The target was phthalate dioxygenase reductase from Actinomycetes, possibly a single domain of it: MSSTKPETTGNGTGNKPFSVYLALSEKEYEVPADKSILKVLEEAGESVISSCQEGTCGTCETPVLSGTVDHRCRVLDDEEREANDTMMICVSRACGNRLELDM

The starting binder was a nanobody, numbered here sequentially along its chain: QVQLVESGGRLVQTGGSLRLSCAASGDIDSIFMEGWFRQAPGKEREFVAAIRWKYGRPYYADSVAGRFTISRDNAKNTVALQMNSLKPEDTAIYYCAARSTGYYILEYNYWGQGTQVTVSS

Co-folded model of the target and the binder:
């Protein structure tokens, strides 16, 4: 999985849609290119709380059960990113088409 | 269940230092994140600092970054908050809190009773 700059389209984001599965609630959501996981879950009525929404305060950090994380936060170091067992759902995304979260 | 007990809150002068401690007991193997929140009179409870259990990575609110240090002693199952360069605006009840793995929601689901910190001018 690349830690290099994500693919860019139109001066933008390099974001691609993906799906997220919440293993404890057994629900699956589609995350479009223009929304974060956190925003999608909030709009769906899931009980989510975040302090900073910038990936710096740790309140949105969520354990990852499967799938490769495209880390976009500024706080995890290379070792933590490589471990692929946690992510900041307010900013980070998927490298592939699906993530499974411990929620 | 996880039980959290804070200690160390007291009166200190501006510019002083204070160390808070939080002892965790119970199902401590389930803890993902442990941290500190504070609530001043008439204000909303706010995040202060947190530390991830597995890797020990600390997180800080901007208002305390560079002045406060959160640390963990795994042998004693305690998390400490070292508070330096204290200001009157740091006066608050400080709460220890924890998030456990396997919970449905992104909230700190265990809370201590709070410990009062008062910073005088």
């Amino acid at each position: 999985m690349s830690s290099t700059k994500p693919e860019t389209t139109g001066n933008g984001t390099g974001n691609k849609p993906f799906s997220v599965y919440l293993a404890l609630s057994e629900k699956e959501y589609e995350v479009p290119a223009d929304k974060s996981i956190l925003k999608v879950l909030e709009e769906a009525g899931e009980s989510v709380i975040s302090s900073c929404q910038e990936g710096t305060c740790g309140t949105c950090e969520t354990p990852v059960l499967s799938g490769t994380v495209d880390h976009r936060c500024r706080v995890l170091d290379d070792e933590e990113r490589e471990a692929n067992d946690t992510m900041m759902i307010c900013v980070s995304r998927a490298c592939g088409n699906r993530l499974e979260l411990d929620m | 269940q996880v039980q959290l007990v804070e200690s160390g809150g007291r009166l200190v002068q501006t510019g002083g230092s204070l160390r808070l401690s939080c002892a965790a007991s119970g199902d401590i193997d389930s803890i993902f994140m442990e941290g500190w929140f504070r609530q001043a009179p008439g204000k909303e409870r706010e995040f202060v600092a947190a530390i991830r259990w597995k890797y020990g990575r600390p997180y800080y609110a901007d208002s305390v970054a560079g002045r406060f240090t959160i640390s963990r002693d795994n042998a004693k199952n305690t998390v400490a908050l070292q508070m330096n360069s204290l200001k009157p605006e740091d006066t608050a009840i400080y709460y220890c809190a924890a998030r456990s793995t396997g919970y449905y929601i992104l909230e700190y689901n265990y809370w201590g009773q709070g410990t009062q910190v008062t910073v005088s001018s």

All structures and all changes in binding were computed, and none was measured.

F32P made predicted binding weaker. In the starting design, F32 of the binder's CDR1 lay against the target's E61 and P63. The mutant could not be placed on the target with confidence, so its contacts were unknown. Proline offers much less surface than phenylalanine and also restricts the backbone, and either effect could have unsettled this loop. The starting design remained the incumbent, the best design so far.

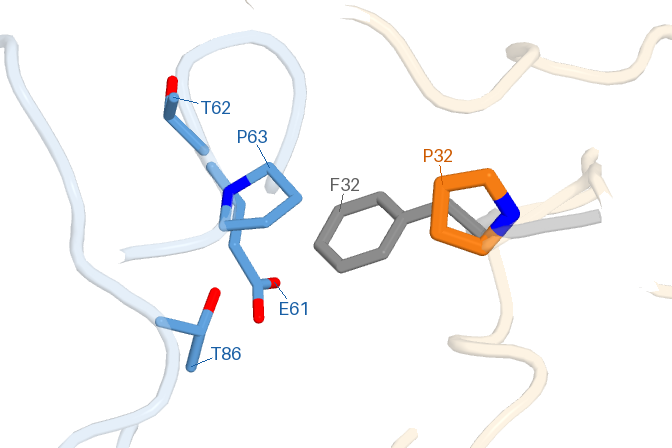
F32P, laid onto the earlier design's pose near target E61, T62, P63 and T86, with the old side chain gray, the new one orange and target residues blue. Dashes in these pictures mark polar contacts in a single prediction; the description keeps to bonds found in a majority of the models.

For the R57Y mutant, binding to the target probably deteriorated. The binder's R57, in CDR2, had done several jobs at once: it formed salt bridges with target D77 and E80, hydrogen-bonded to the backbone of V75, and rested against V75 and L76. No reliable pose emerged with tyrosine. Its ring can cover a hydrophobic patch, but it has no positive charge to pair with the two carboxylates, which may explain the loss.

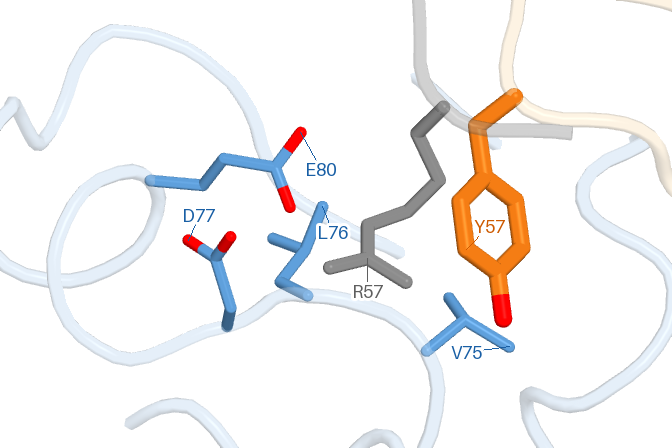
R57Y beside target V75, L76, D77 and E80.

The binder was next altered by R57N, and its modelled grip on the target was loosened. Again the placement was uncertain. Asparagine can donate hydrogen bonds, but it is neutral and much shorter than arginine, so polarity alone seemed insufficient for the site between target V75 and E80. The incumbent kept R57.

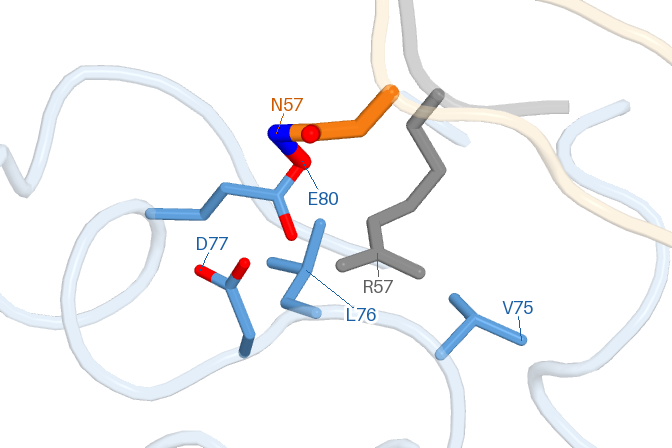
R57N with target V75, L76, D77 and E80.

What R57E+L106R did to predicted binding was weaken it. The binder's L106, in CDR3, had nestled against the target's hydrophobic V48, I89 and M103. The mutant gave no dependable pose, and both edits were plausible causes. One put a negative charge where arginine had paired with target D77 and E80, and the other brought a charge to a greasy surface. Because they came together, the blame could not be divided.

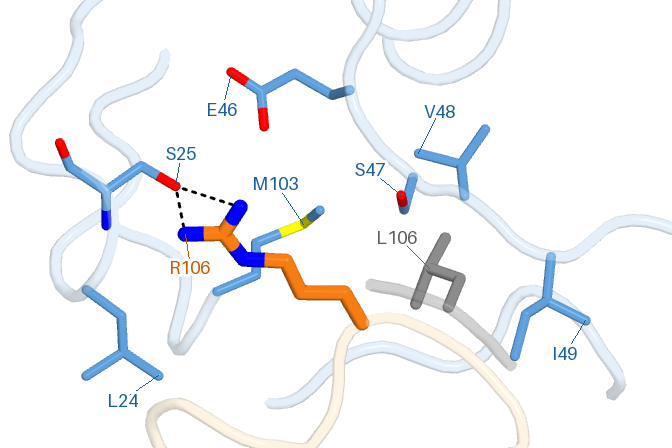
L106R among target residues including S47, V48, I49 and M103.

K54R made computed binding weaker. The binder's K54, in CDR2, had formed a salt bridge with target D85, and the mutant's position on the target was unresolved. Arginine retains the charge, so the known contact did not explain the result. Its broader tip may have fitted less well, a reminder that even a conservative edit changes shape.

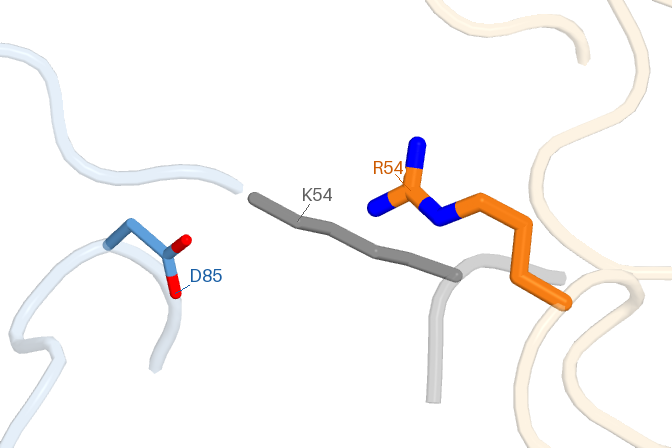
K54R next to target D85.

For the Y104R mutant, binding probably improved. The binder's Y104, in CDR3, had leaned on target S25, whereas the arginine made no lasting contact. The gains appeared further along the loop: binder E107 now touched and hydrogen-bonded to target S47, and binder Y108 met target I49. The edit may have let CDR3 settle differently, and an extra positive charge may have suited this generally acidic target, but both explanations were inferences. This mutant became the incumbent.

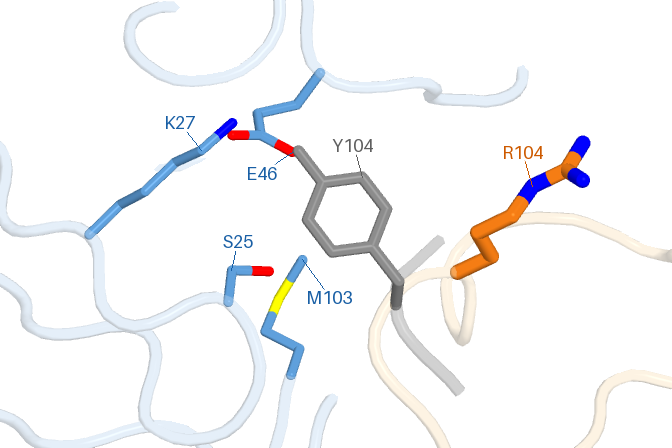
Y104R in the neighborhood of target S25, K27, E46 and M103.

The binder was then altered by R57F+Y108L, which greatly loosened its predicted grip. In the incumbent, binder R57 still bridged to target D77 and E80, and binder Y108 lay on target I49. The model could not settle on a pose for the mutant. Phenylalanine can make neither the salt bridges nor the hydrogen bond of arginine, consistent with the earlier losses at this position. Leucine also removed an aromatic ring, however, and its share in the outcome was unknown.

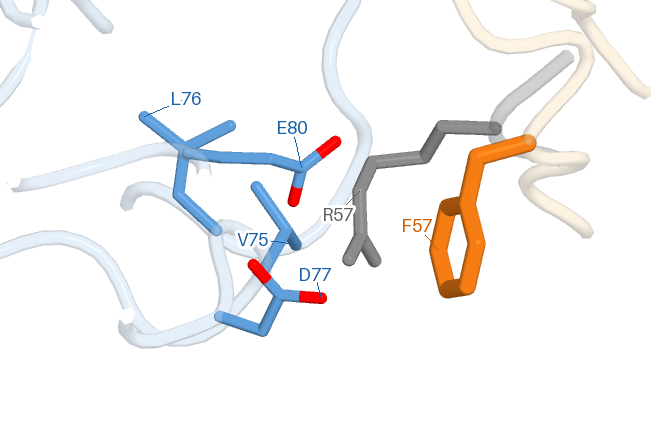
R57F facing target V75, L76, D77 and E80.

What L106V did to modelled binding was weaken it severely. The incumbent's L106 fitted against target V48, C60, I89 and M103, and with valine no trustworthy complex was obtained. Valine is also hydrophobic, but it is one carbon shorter and branches closer to the backbone. It probably could not reach as far into this cluster.

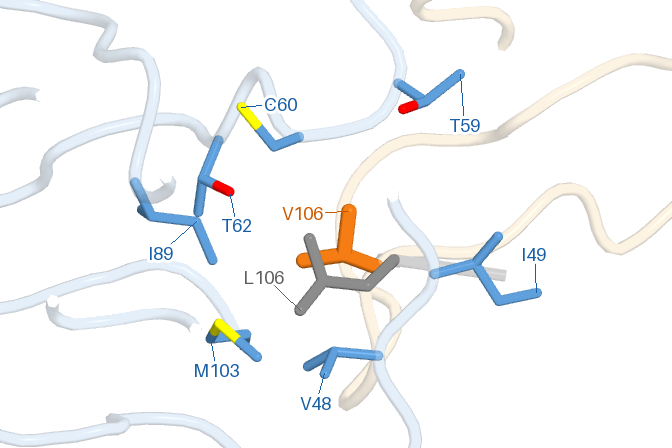
L106V among target residues including V48, C60, I89 and M103.

R57S made predicted binding far weaker, and left the binder without a well-defined position. Serine is too short to stand in for an arginine that had touched target L76, bonded to the V75 backbone and paired with D77 and E80. Aromatic and small polar replacements had now both fared badly as single edits, suggesting that this site needed length and positive charge together.

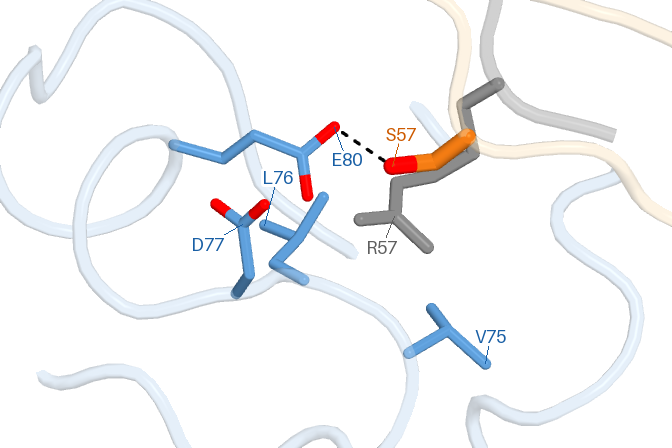
R57S alongside target V75, L76, D77 and E80.

For the Y55F mutant, binding to the target probably deteriorated. The binder's Y55, in CDR2, had hydrogen-bonded to target D85, while phenylalanine held no persistent contact. The two side chains differ only by a hydroxyl group, so this was an unusually clean comparison. The polar tip appeared to be what made tyrosine useful here, and the incumbent kept it.

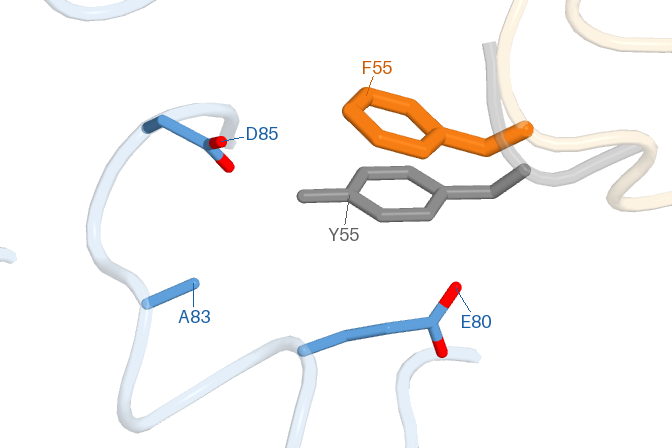
Y55F near target E80, A83 and D85.

The binder was altered by Y59E, and its computed grip was loosened. Binder Y59, in CDR2, had spread across target C57, G58, V75 and M88 and hydrogen-bonded to E61. Glutamate still touched C57 and G58 and bonded to the G58 backbone, but it gave up V75 and M88 and placed its negative charge close to that of E61.

The neighbors shifted too. Binder R57 lost its bond to the target's V75 backbone and gained a salt bridge with E61, while binder F47 and R52 stopped resting on target C57 and E61, respectively. Binder F32 and Y55 picked up contacts with target T62 and E80. These gains apparently did not make up for the missing ring and the likely repulsion, so the edit was dropped.

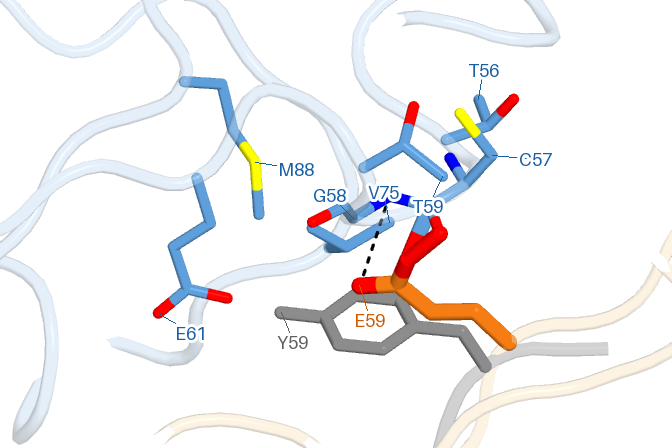
Y59E with target residues including C57, G58, E61, V75 and M88.

What L106I did to predicted binding was weaken it greatly. The mutant had no convincing pose to compare with leucine's fit against target V48, C60, I89 and M103. Isoleucine has the same atoms as leucine, so size alone could not account for the result. Like valine, it branches at the first side-chain carbon, which suggested that this site, or the loop leading into it, depended on leucine's particular shape.

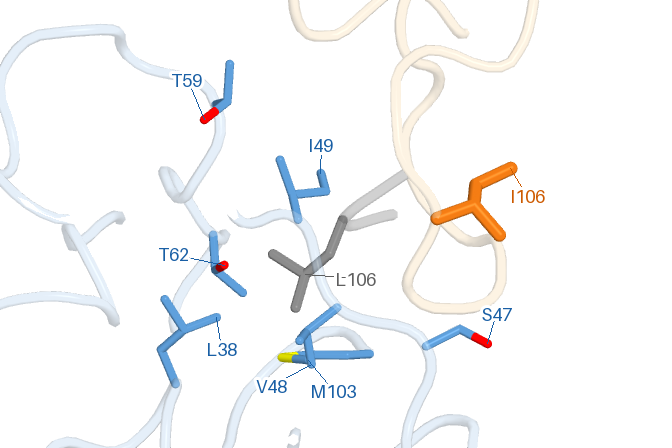
L106I among target residues including V48, I49, T62 and M103.

Y55R made modelled binding stronger. The hydrogen bond from binder position 55 to target D85 became a salt bridge. This agreed with the Y55F result: an acidic partner would be expected to gain little from a bare ring, more from a hydroxyl, and more still from a positive group able to reach it. The mutant, carrying Y55R+Y104R, became the incumbent.

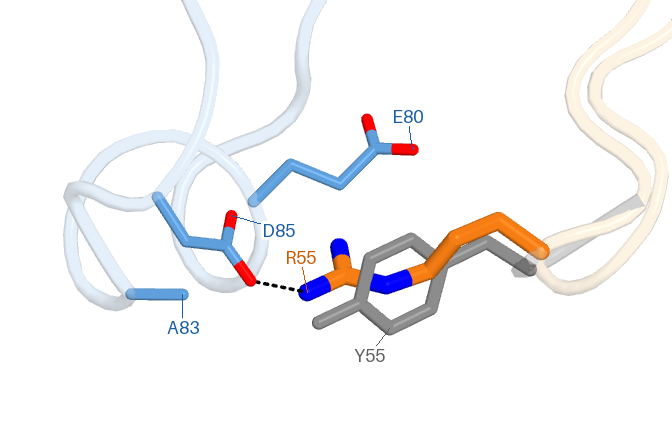
Y55R near target E80, A83 and D85.

For the R104Y mutant, which restored the original residue at that position, binding probably deteriorated. The incumbent's R104 only grazed target S47. Tyrosine lay against target S25 and E46 and hydrogen-bonded to both, and binder L106 gained a backbone hydrogen bond with target I49. The contacts therefore did not explain the outcome, and showed that a busier interface need not be a better one. Arginine had now been preferred in both directions of the swap, and it stayed.

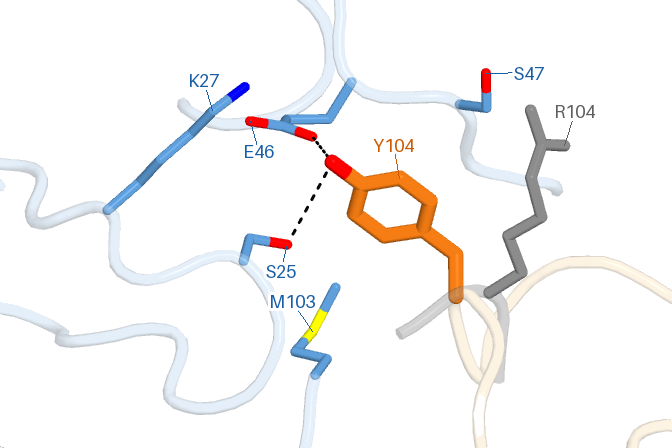
R104Y beside target S25, K27, E46, S47 and M103.

The binder was altered by T101Y+I105S, both in CDR3, and its predicted grip was tightened. Binder T101 had made no stable contact, and I105 had by now come to rest on target P63. In the mutant, Y101 took over P63, while S105 hydrogen-bonded to the backbone of target S47. Aromatic rings often sit well against proline, so the pair may have divided the work more effectively.

Elsewhere, binder F32 reached target T86, the backbone of binder G102 bonded to target D102, and binder R104 met target L24, although binder E107 lost its hydrogen bond to S47. Neither edit could be credited alone, and both passed into the new incumbent.

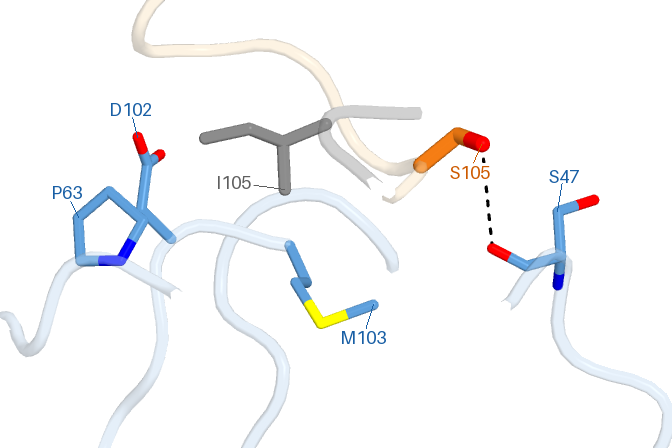
I105S with target S47, P63, D102 and M103.

What Y101S+R104Y did to computed binding was weaken it sharply. Serine at binder position 101 lost the contact with target P63. At 104, arginine's contact with target L24 gave way to a tyrosine that merely brushed L24, S25 and M103. Binder F32 also left target T86, while binder M33, Y59 and E107 gained contacts with target E61, V75 and S47, respectively. Uncovering P63 plausibly hurt, but R104Y had already been unfavorable alone, so the loss could not be assigned to Y101S. Neither edit was kept.

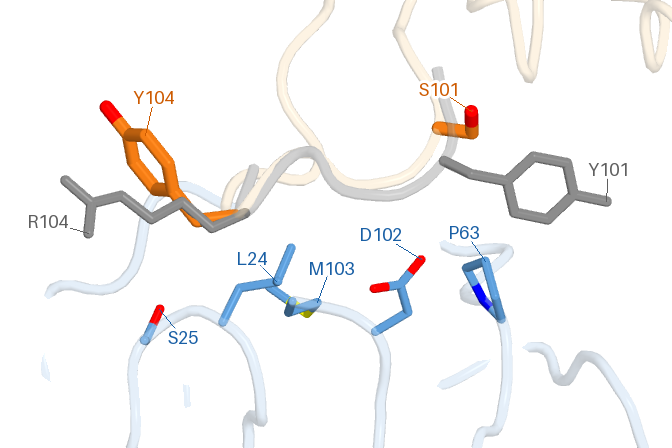
Y101S+R104Y near target L24, S25, P63, D102 and M103.

R55H made predicted binding weaker. The incumbent's R55 lay along target E80 and formed a salt bridge with D85. Histidine only skimmed E80 and made no bridge, and binder R57 also stopped resting against E80. Being shorter and mostly uncharged near neutral pH, histidine probably could not serve this acidic patch as arginine did.

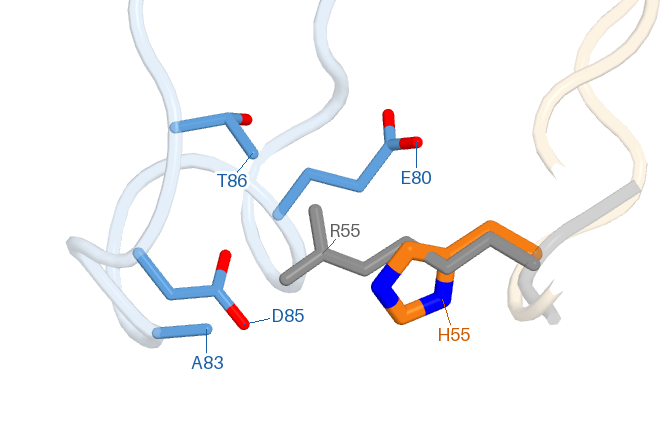
R55H beside target E80, A83, D85 and T86.

The best design overall was thus the incumbent carrying Y55R+T101Y+Y104R+I105S. It was predicted to bind far better than the starting design, although its modelled interface was only moderately confident.

Its sequence was: QVQLVESGGRLVQTGGSLRLSCAASGDIDSIFMEGWFRQAPGKEREFVAAIRWKRGRPYYADSVAGRFTISRDNAKNTVALQMNSLKPEDTAIYYCAARSYGYRSLEYNYWGQGTQVTVSS

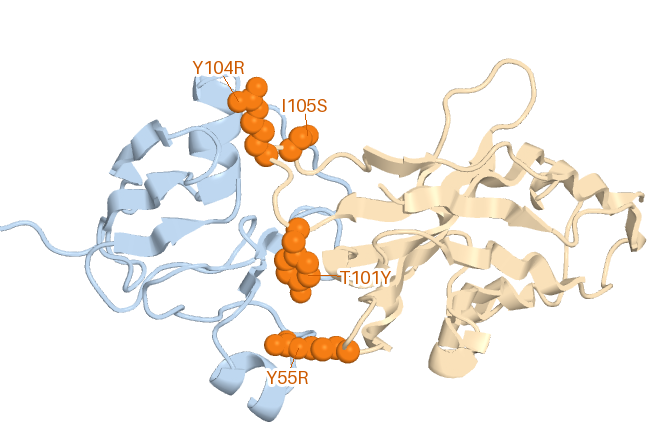
The final complex, with the target pale blue, the binder pale orange and the side chains that differ from the start as orange spheres.

Taken together, the predictions favored long, positively charged side chains in CDR2, facing the target's acidic residues. Arginine suited binder position 55, opposite target D85, and position 57, opposite E80 and the V75 backbone, while lysine was preferred to arginine at 54. At 59 they favored tyrosine, which covered target C57, G58 and M88 and hydrogen-bonded to E61. Binder R52 and R99 also engaged E61, but were never varied.

On the hydrophobic surfaces, the predictions favored leucine at binder position 106, against target V48, C60, I89 and M103, and phenylalanine at 32, against P63 and its neighbors. They also favored Y101 on target P63 together with S105 at the S47 backbone, and arginine over tyrosine at 104 for reasons the contacts left unclear. They argued against removing the positive charge at 55 or 57, placing an acid at 59 beside target E61, putting proline at 32, and treating valine or isoleucine as a substitute for leucine at 106.